The target was a VOC domain-containing protein from a Dehalococcoidia bacterium.

Target sequence: MGRGRICRNRAASLWSEDRRGTVTEIRPCFAAFHVEDLEASARFYRDGLGIDLKPNDDPRHEEISWHDPYFHFALFPKEAPREPSLGLFVEDLDVAHERLVGMGAQVDREPYVAPWGREARYLDPDGNLISITERKTHRTQGQ

Starting minibinder sequence: MTLEELLEEVGSIIAKESGHARFMAKLPARDLLEGPDPAAQESARENMRNFPEEARRLVREYLESR

Folding the sequences together gives this model.
Amino acid sequence: MGRGRICRNRAASLWSEDRRGTVTEIRPCFAAFHVEDLEASARFYRDGLGIDLKPNDDPRHEEISWHDPYFHFALFPKEAPREPSLGLFVEDLDVAHERLVGMGAQVDREPYVAPWGREARYLDPDGNLISITERKTHRTQGQ
Amino acid sequence: MTLEELLEEVGSIIAKESGHARFMAKLPARDLLEGPDPAAQESARENMRNFPEEARRLVREYLESR
């Protein structure tokens, strides 16, 4: 029987002030790499780490992936369309958006409503594409 | 039908174009059905208003059957 989210109380940010943990919890939800050789990479993760990446059933989008209930790990061929390489859950997307824009971050996709929640996409200073998805938890009561 | 089977079906109905989107599409139903966090469950109910009716129906039927 599931007990809820895995270890969510340990996602502390080194860059955030801890105000009783109410606004600082960041949780990864997604990681992806574009790789030169899907088969070689699949062998590395499967044989080396026991991570059994499985093919995507959709023929339009070549991908192999693995997940647990709240985290998705994917590999794409190098020539596949660009996808976010990192996805993060945040408690309050508007706060994160205002902070990132205030720092001069390039917005790749403005906040929008997806079936799974509000999210947005940004480029970090090195041009890595980052997806940020709003997922409210026990902290939303004070904000 | 198991929870994991339900969630695979829900994800496939909502998002067919990538494994990432299909994964993300399962999360509101997972939060509603097995999440111990009331705030996450409330947020899930709000997000599920944006689900296609077929997906909402499957979740409702699962709840009624268990």

All structures and outcomes reported here were predicted by computation, and none was verified by measurement.

The first mutant combined R22K, A39S, N50R and F51D, and its computed binding fell sharply. In the starting binder, A39 had rested against target T137 and H138, and F51 against target P115. The mutant could not be placed reliably on the target, so the responsible substitution remained unknown.

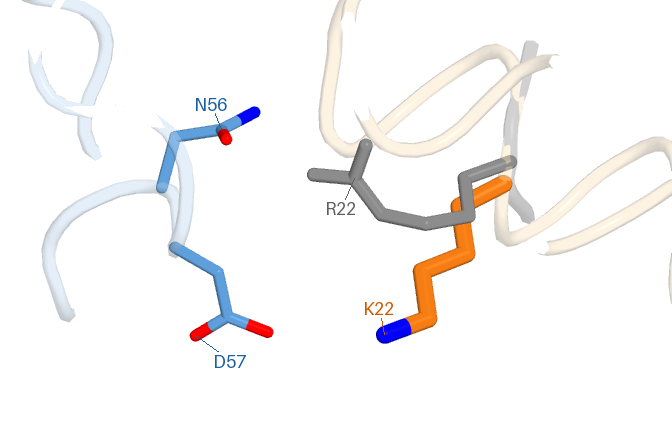
R22K beside target N56 and D57, with the old side chain in gray, the new one in orange and target residues in blue. The close-ups each come from a single predicted structure, whose polar contacts are dashed; the discussion ignores those that don't recur across predictions.

H20Q with A25V also ranked far below the starting sequence. Binder H20 had lain against target F30, and A25 against target W116. The substitutions may have disturbed the fit to these rings, but no dependable model of the complex emerged to show it.

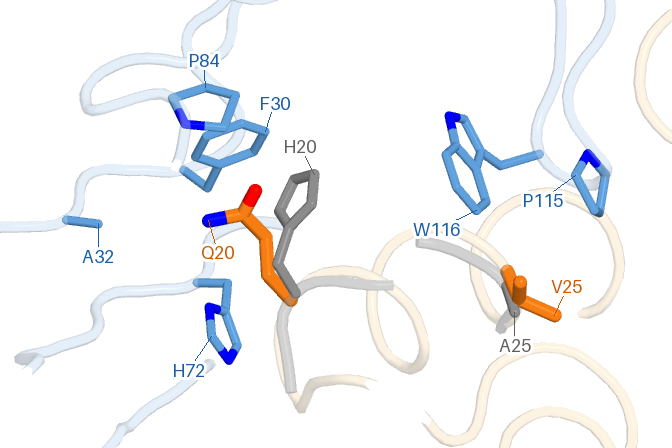
H20Q and A25V among target residues including F30 and W116.

The pair R30Y and A40L raised computed binding, and this mutant became the parent sequence. Binder Y30 retained the arginine's contacts with target P69 and Y70, while L40 leaned on target R135, where alanine had only grazed the neighbouring residues. The backbone of binder G19 exchanged its hydrogen bond to target E63 for bonds to H61 and E83, and binder S18 also bonded to E83. Added nonpolar surface plausibly helped, although neither substitution was tested alone.

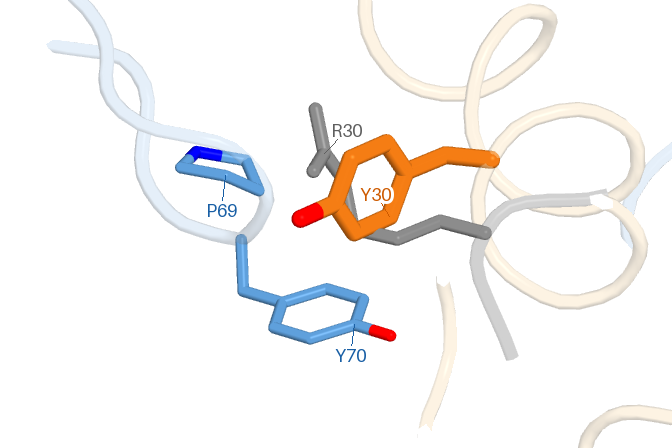
R30Y beside target P69 and Y70.

Combining A21G with the reversion Y30R sent computed binding steeply down. Binder G21 lost alanine's contact with target W116, and the new hydrogen bonds of binder S18 and G19 disappeared. Arginine still reached target P69 and Y70, though a flexible chain may cover those rings less well than tyrosine.

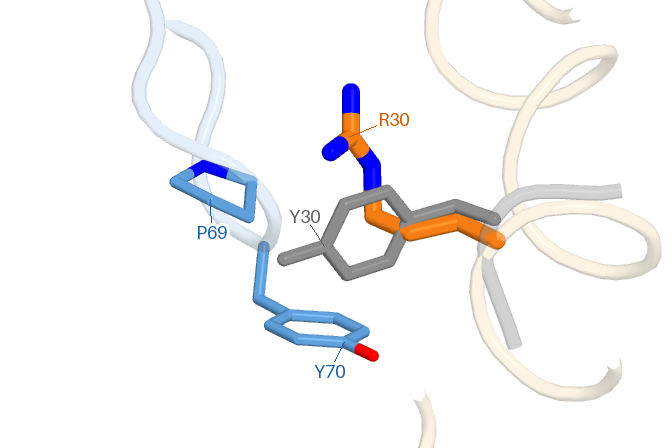
Y30R beside target P69 and Y70.

A mutant carrying F23E and A25R ranked much lower than the parent sequence. Binder F23 had nestled against target P69, Y70, F71 and H72, and A25 against target W116. Charged side chains probably suited these largely aromatic surfaces poorly, but the mutant's position was too uncertain to interpret.

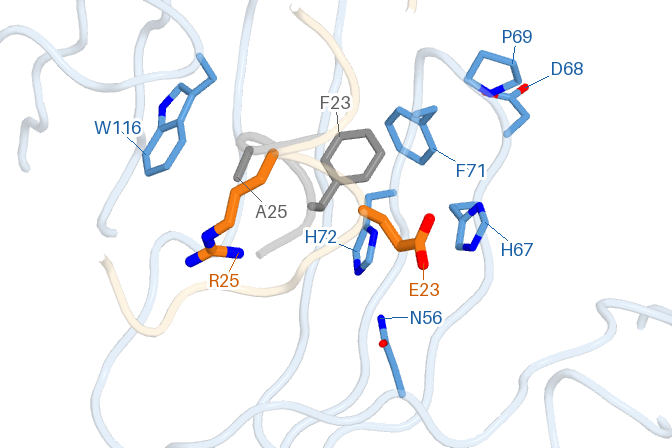
F23E and A25R with target residues including P69, F71, H72 and W116.

Computed binding dropped heavily with S18E, A21W, M24S and L40Q. The binder shifted, and W21 met target N56, D58 and H72, whereas alanine had faced W116. Binder S24 kept target W116 but lacked methionine's reach to C29 and T133. Binder E18 lost serine's hydrogen bond to target E83, and Q40 only skimmed target R135. The bulky tryptophan may have displaced the second helix.

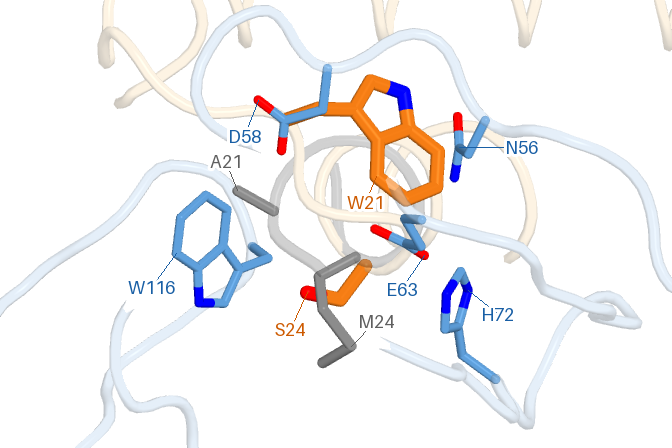
A21W and M24S near target N56, D58, H72 and W116, with the old binder superimposed on the new pose.

E17N together with Y30L ranked far lower. Binder N17, in the loop before the second helix, hydrogen-bonded to target R60 and H61, where glutamate had made little contact. However, binder S18 and G19 lost their bonds to target E83 and H61, suggesting a costly rearrangement. Leucine at binder position 30 still touched target P69 and Y70.

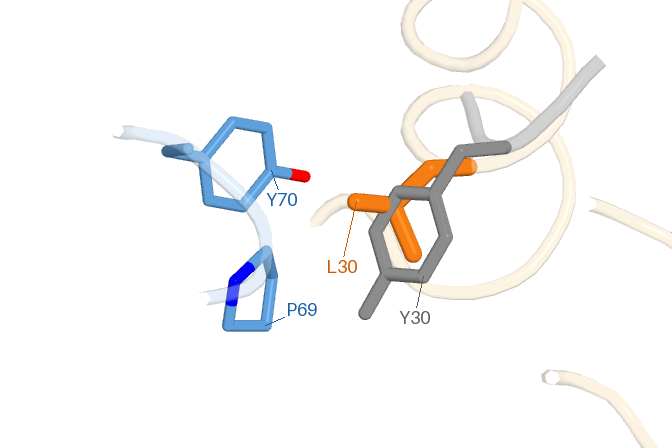
Y30L beside target P69 and Y70.

With G19S and S43Q, computed binding went up, and both entered the parent sequence. Binder S19, early in the second helix, kept glycine's backbone bond to target E83, added hydrogen bonds to E63 and H72, and touched F76. In the third helix, Q43 lay along target K136 and bonded to its backbone, whereas serine had made no lasting contact. Each substitution apparently brought a polar group within reach of a partner.

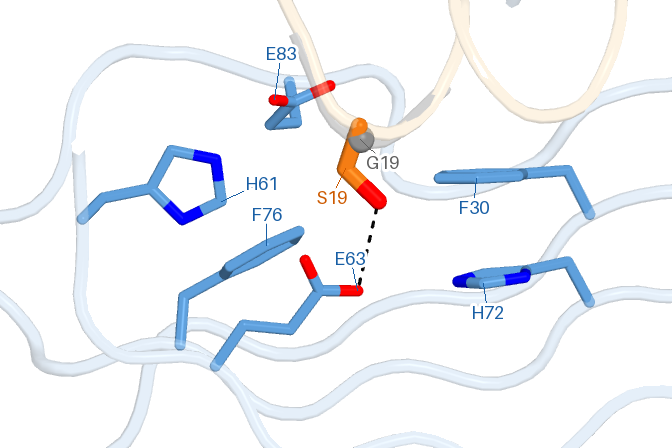
G19S among target residues including E63, H72, F76 and E83.

Introducing E17W and R22W greatly reduced computed binding. In the parent sequence, binder R22 formed a salt bridge with target D58, and the backbone of E17 bonded to target R60. Both interactions were lost, and the new contacts of W22 with target H67 and H72 seemingly did not compensate.

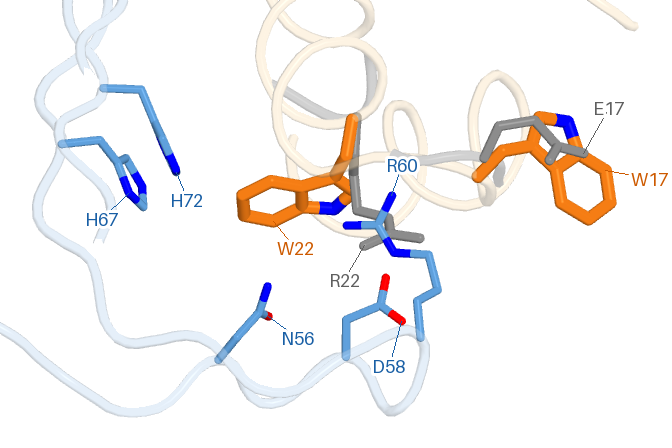
R22W and E17W near target D58, R60, H67 and H72.

The E17K and L27Y mutant ranked far beneath the parent sequence. Binder Y27 preserved leucine's contacts with target Y70 and F89, reached R135, and bonded to the backbone of P69 and Y70. Meanwhile, binder position 17 lost its bond to target R60, and A25 left target W116. The larger ring may have nudged the helix, but the contacts did not clearly explain so large a fall.

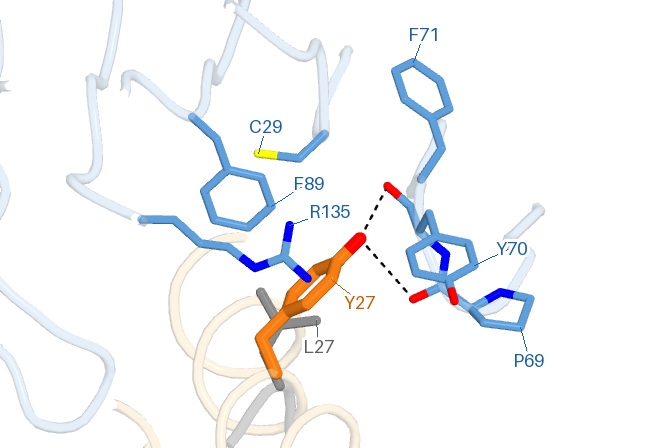
L27Y among target residues including P69, Y70, F89 and R135.

A large decline in computed binding followed H20N, M24I, L27A and Q43H. Binder H20 had engaged target F30, E83, P84 and S131, of which asparagine retained only F30. Binder A27 no longer reached target Y70, and H43 lacked glutamine's bond to the target K136 backbone. These losses probably outweighed the contacts that binder I24 gained with target F30 and F89.

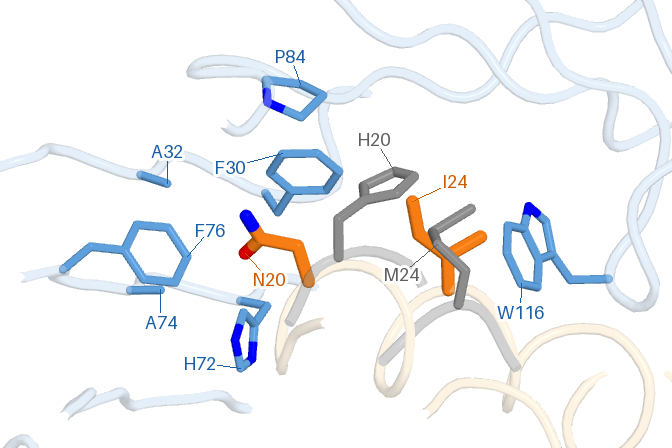
H20N and M24I with target residues including F30, P84 and W116.

F23Y and A25I together ranked much lower. Binder Y23 left target Y70 and F71 and hydrogen-bonded to N56, E63 and S65, as though its hydroxyl had drawn the ring toward polar partners. Binder I25 met target P115 instead of W116, and the salt bridge from binder R22 to target D58 broke.

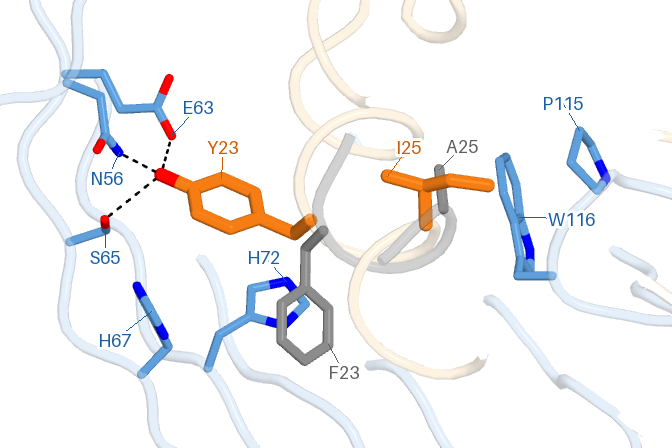
F23Y and A25I near target N56, E63, S65, P115 and W116.

Computed binding went far down with I14E, F23H, D37S and P38K. Binder H23 stayed against target F71 and H72 and bonded to the C29 backbone, but lost Y70. Binder S37 gave up aspartate's hydrogen bonds to target H138, while E14 put a charge beside the nonpolar target P115. Any of these could have contributed.

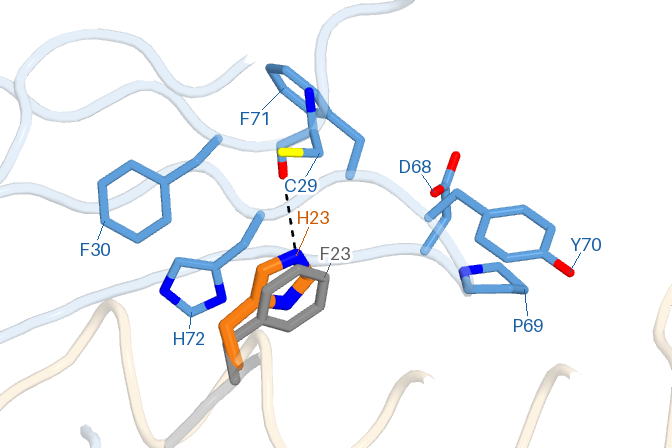
F23H among target residues including C29, Y70, F71 and H72.

The combination of P36A, D37E, P38I and Q43A likewise ranked far lower. Although binder E37 retained the negative charge, it lost the hydrogen bonds to target H138, suggesting that aspartate's length mattered. Binder A43 no longer held target K136. Both replaced prolines had made only glancing contact.

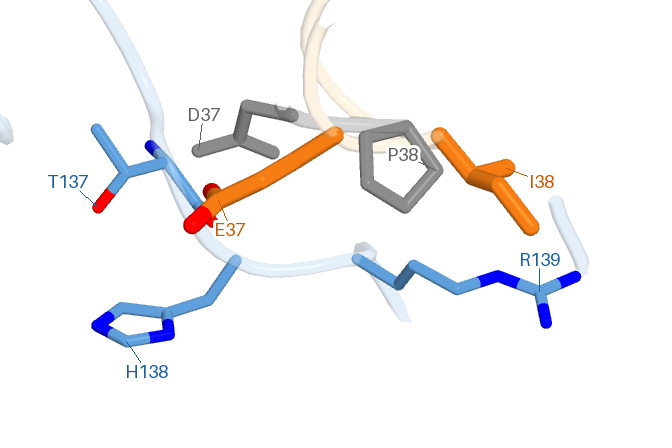
D37E and P38I beside target T137, H138 and R139.

F23A with N47V cut computed binding severely. Binder A23 touched target F30 and H72 but lost Y70 and F71, presumably leaving the ring's space unfilled. Binder V47, with no polar side-chain group, could not reproduce asparagine's hydrogen bond to the target W116 backbone.

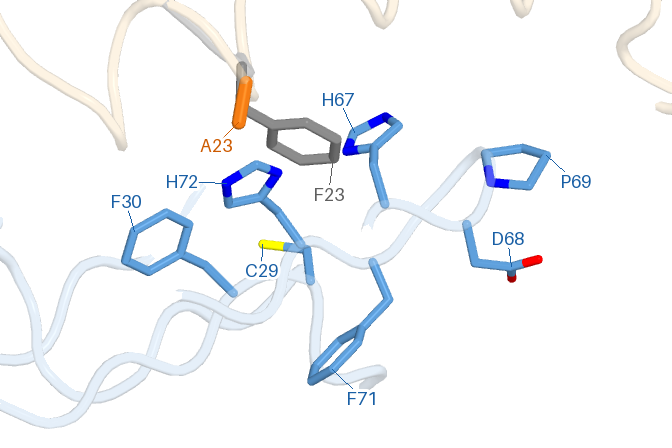
F23A with target residues including F30, F71 and H72.

A21G and P36E left computed binding essentially unchanged and were not carried forward. Binder G21 only brushed target W116, and E36 lost proline's faint contact with target Y70. The alanine methyl thus seemed dispensable here, hinting that Y30R had mattered more in the earlier pairing with A21G, although the parent sequence differed.

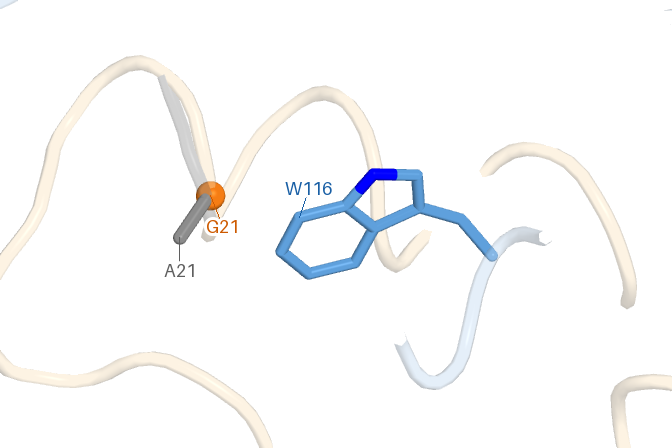
A21G beside target W116.

The mutant bearing E17G, P28V, A39V and N50R ranked higher and became the parent sequence. Binder R50 lay against target V113 and bonded to the A114 backbone, where asparagine had had no stable partner. Binder V28 kept the contact with target W116, and V39 those with target T137 and H138, while G17 gave up the bond to target R60. Binder I14 and H20 also moved against target W116. Arginine's reach and the removal of a proline from the second helix may both have helped. N50R had also appeared in the first mutant, so it was no guarantee of improvement.

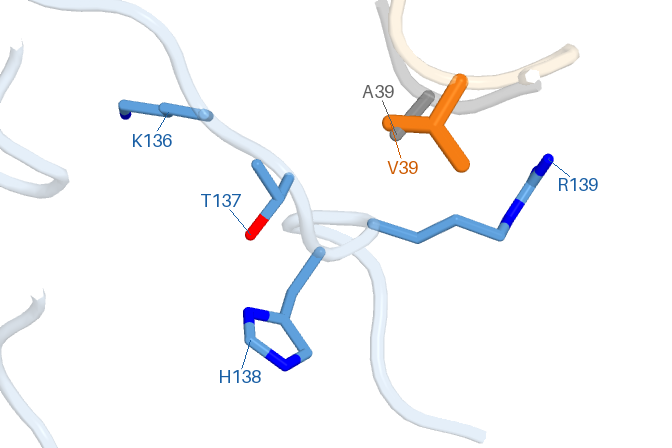
A39V beside target K136, T137, H138 and R139.

With A15E, G17Y, Q43Y and R50M, computed binding fell steeply. Binder M50 still touched target V113 but lost the bond to A114, and binder Y43 bonded to the backbone of target E134 instead of K136. Binder Y17 gained bonds to target R60 and H61, yet binder R22 lost its salt bridge, and I14 and H20 withdrew from target W116. The new bonds apparently did not offset these losses.

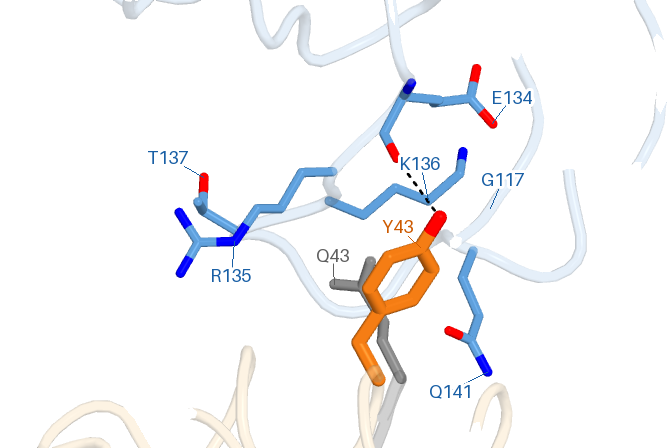
Q43Y near target E134, R135 and K136.

The best design overall carried E17G, G19S, P28V, R30Y, A39V, A40L, S43Q and N50R. It ranked far above the starting sequence, and its interface was predicted with confidence.

Final sequence: MTLEELLEEVGSIIAKGSSHARFMAKLVAYDLLEGPDPVLQEQARENMRRFPEEARRLVREYLESR

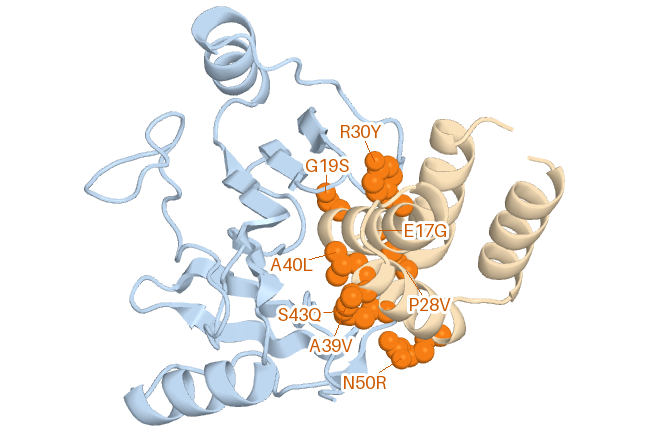
The final complex, with the target in pale blue, the binder in pale orange and side chains that differ from the start as orange spheres.

Against this target, the predictions favored a largely nonpolar face on the binder's second helix. F23 sat among target F30, Y70, F71 and H72, H20 against target F30 and W116, and Y30 against target P69 and Y70, while the aliphatic M24, L27 and V28 between them covered target F89 and W116. Around this core they favored polar side chains of suitable length: S19 for target E63 and H72, R22 for target D58, D31 for target R135, and Q43, N47 and R50 for the target backbone. They also favored keeping binder D37, with nonpolar V39 and L40 along the target stretch from R135 to H138.

The predictions disfavored mutants that replaced binder F23, even with another aromatic residue, shortened M24 or L27, or put tryptophan at positions 21 or 22. New hydrogen bonds often failed to make up for disturbed contacts elsewhere. Because substitutions were always made in groups, each of these preferences remained an inference.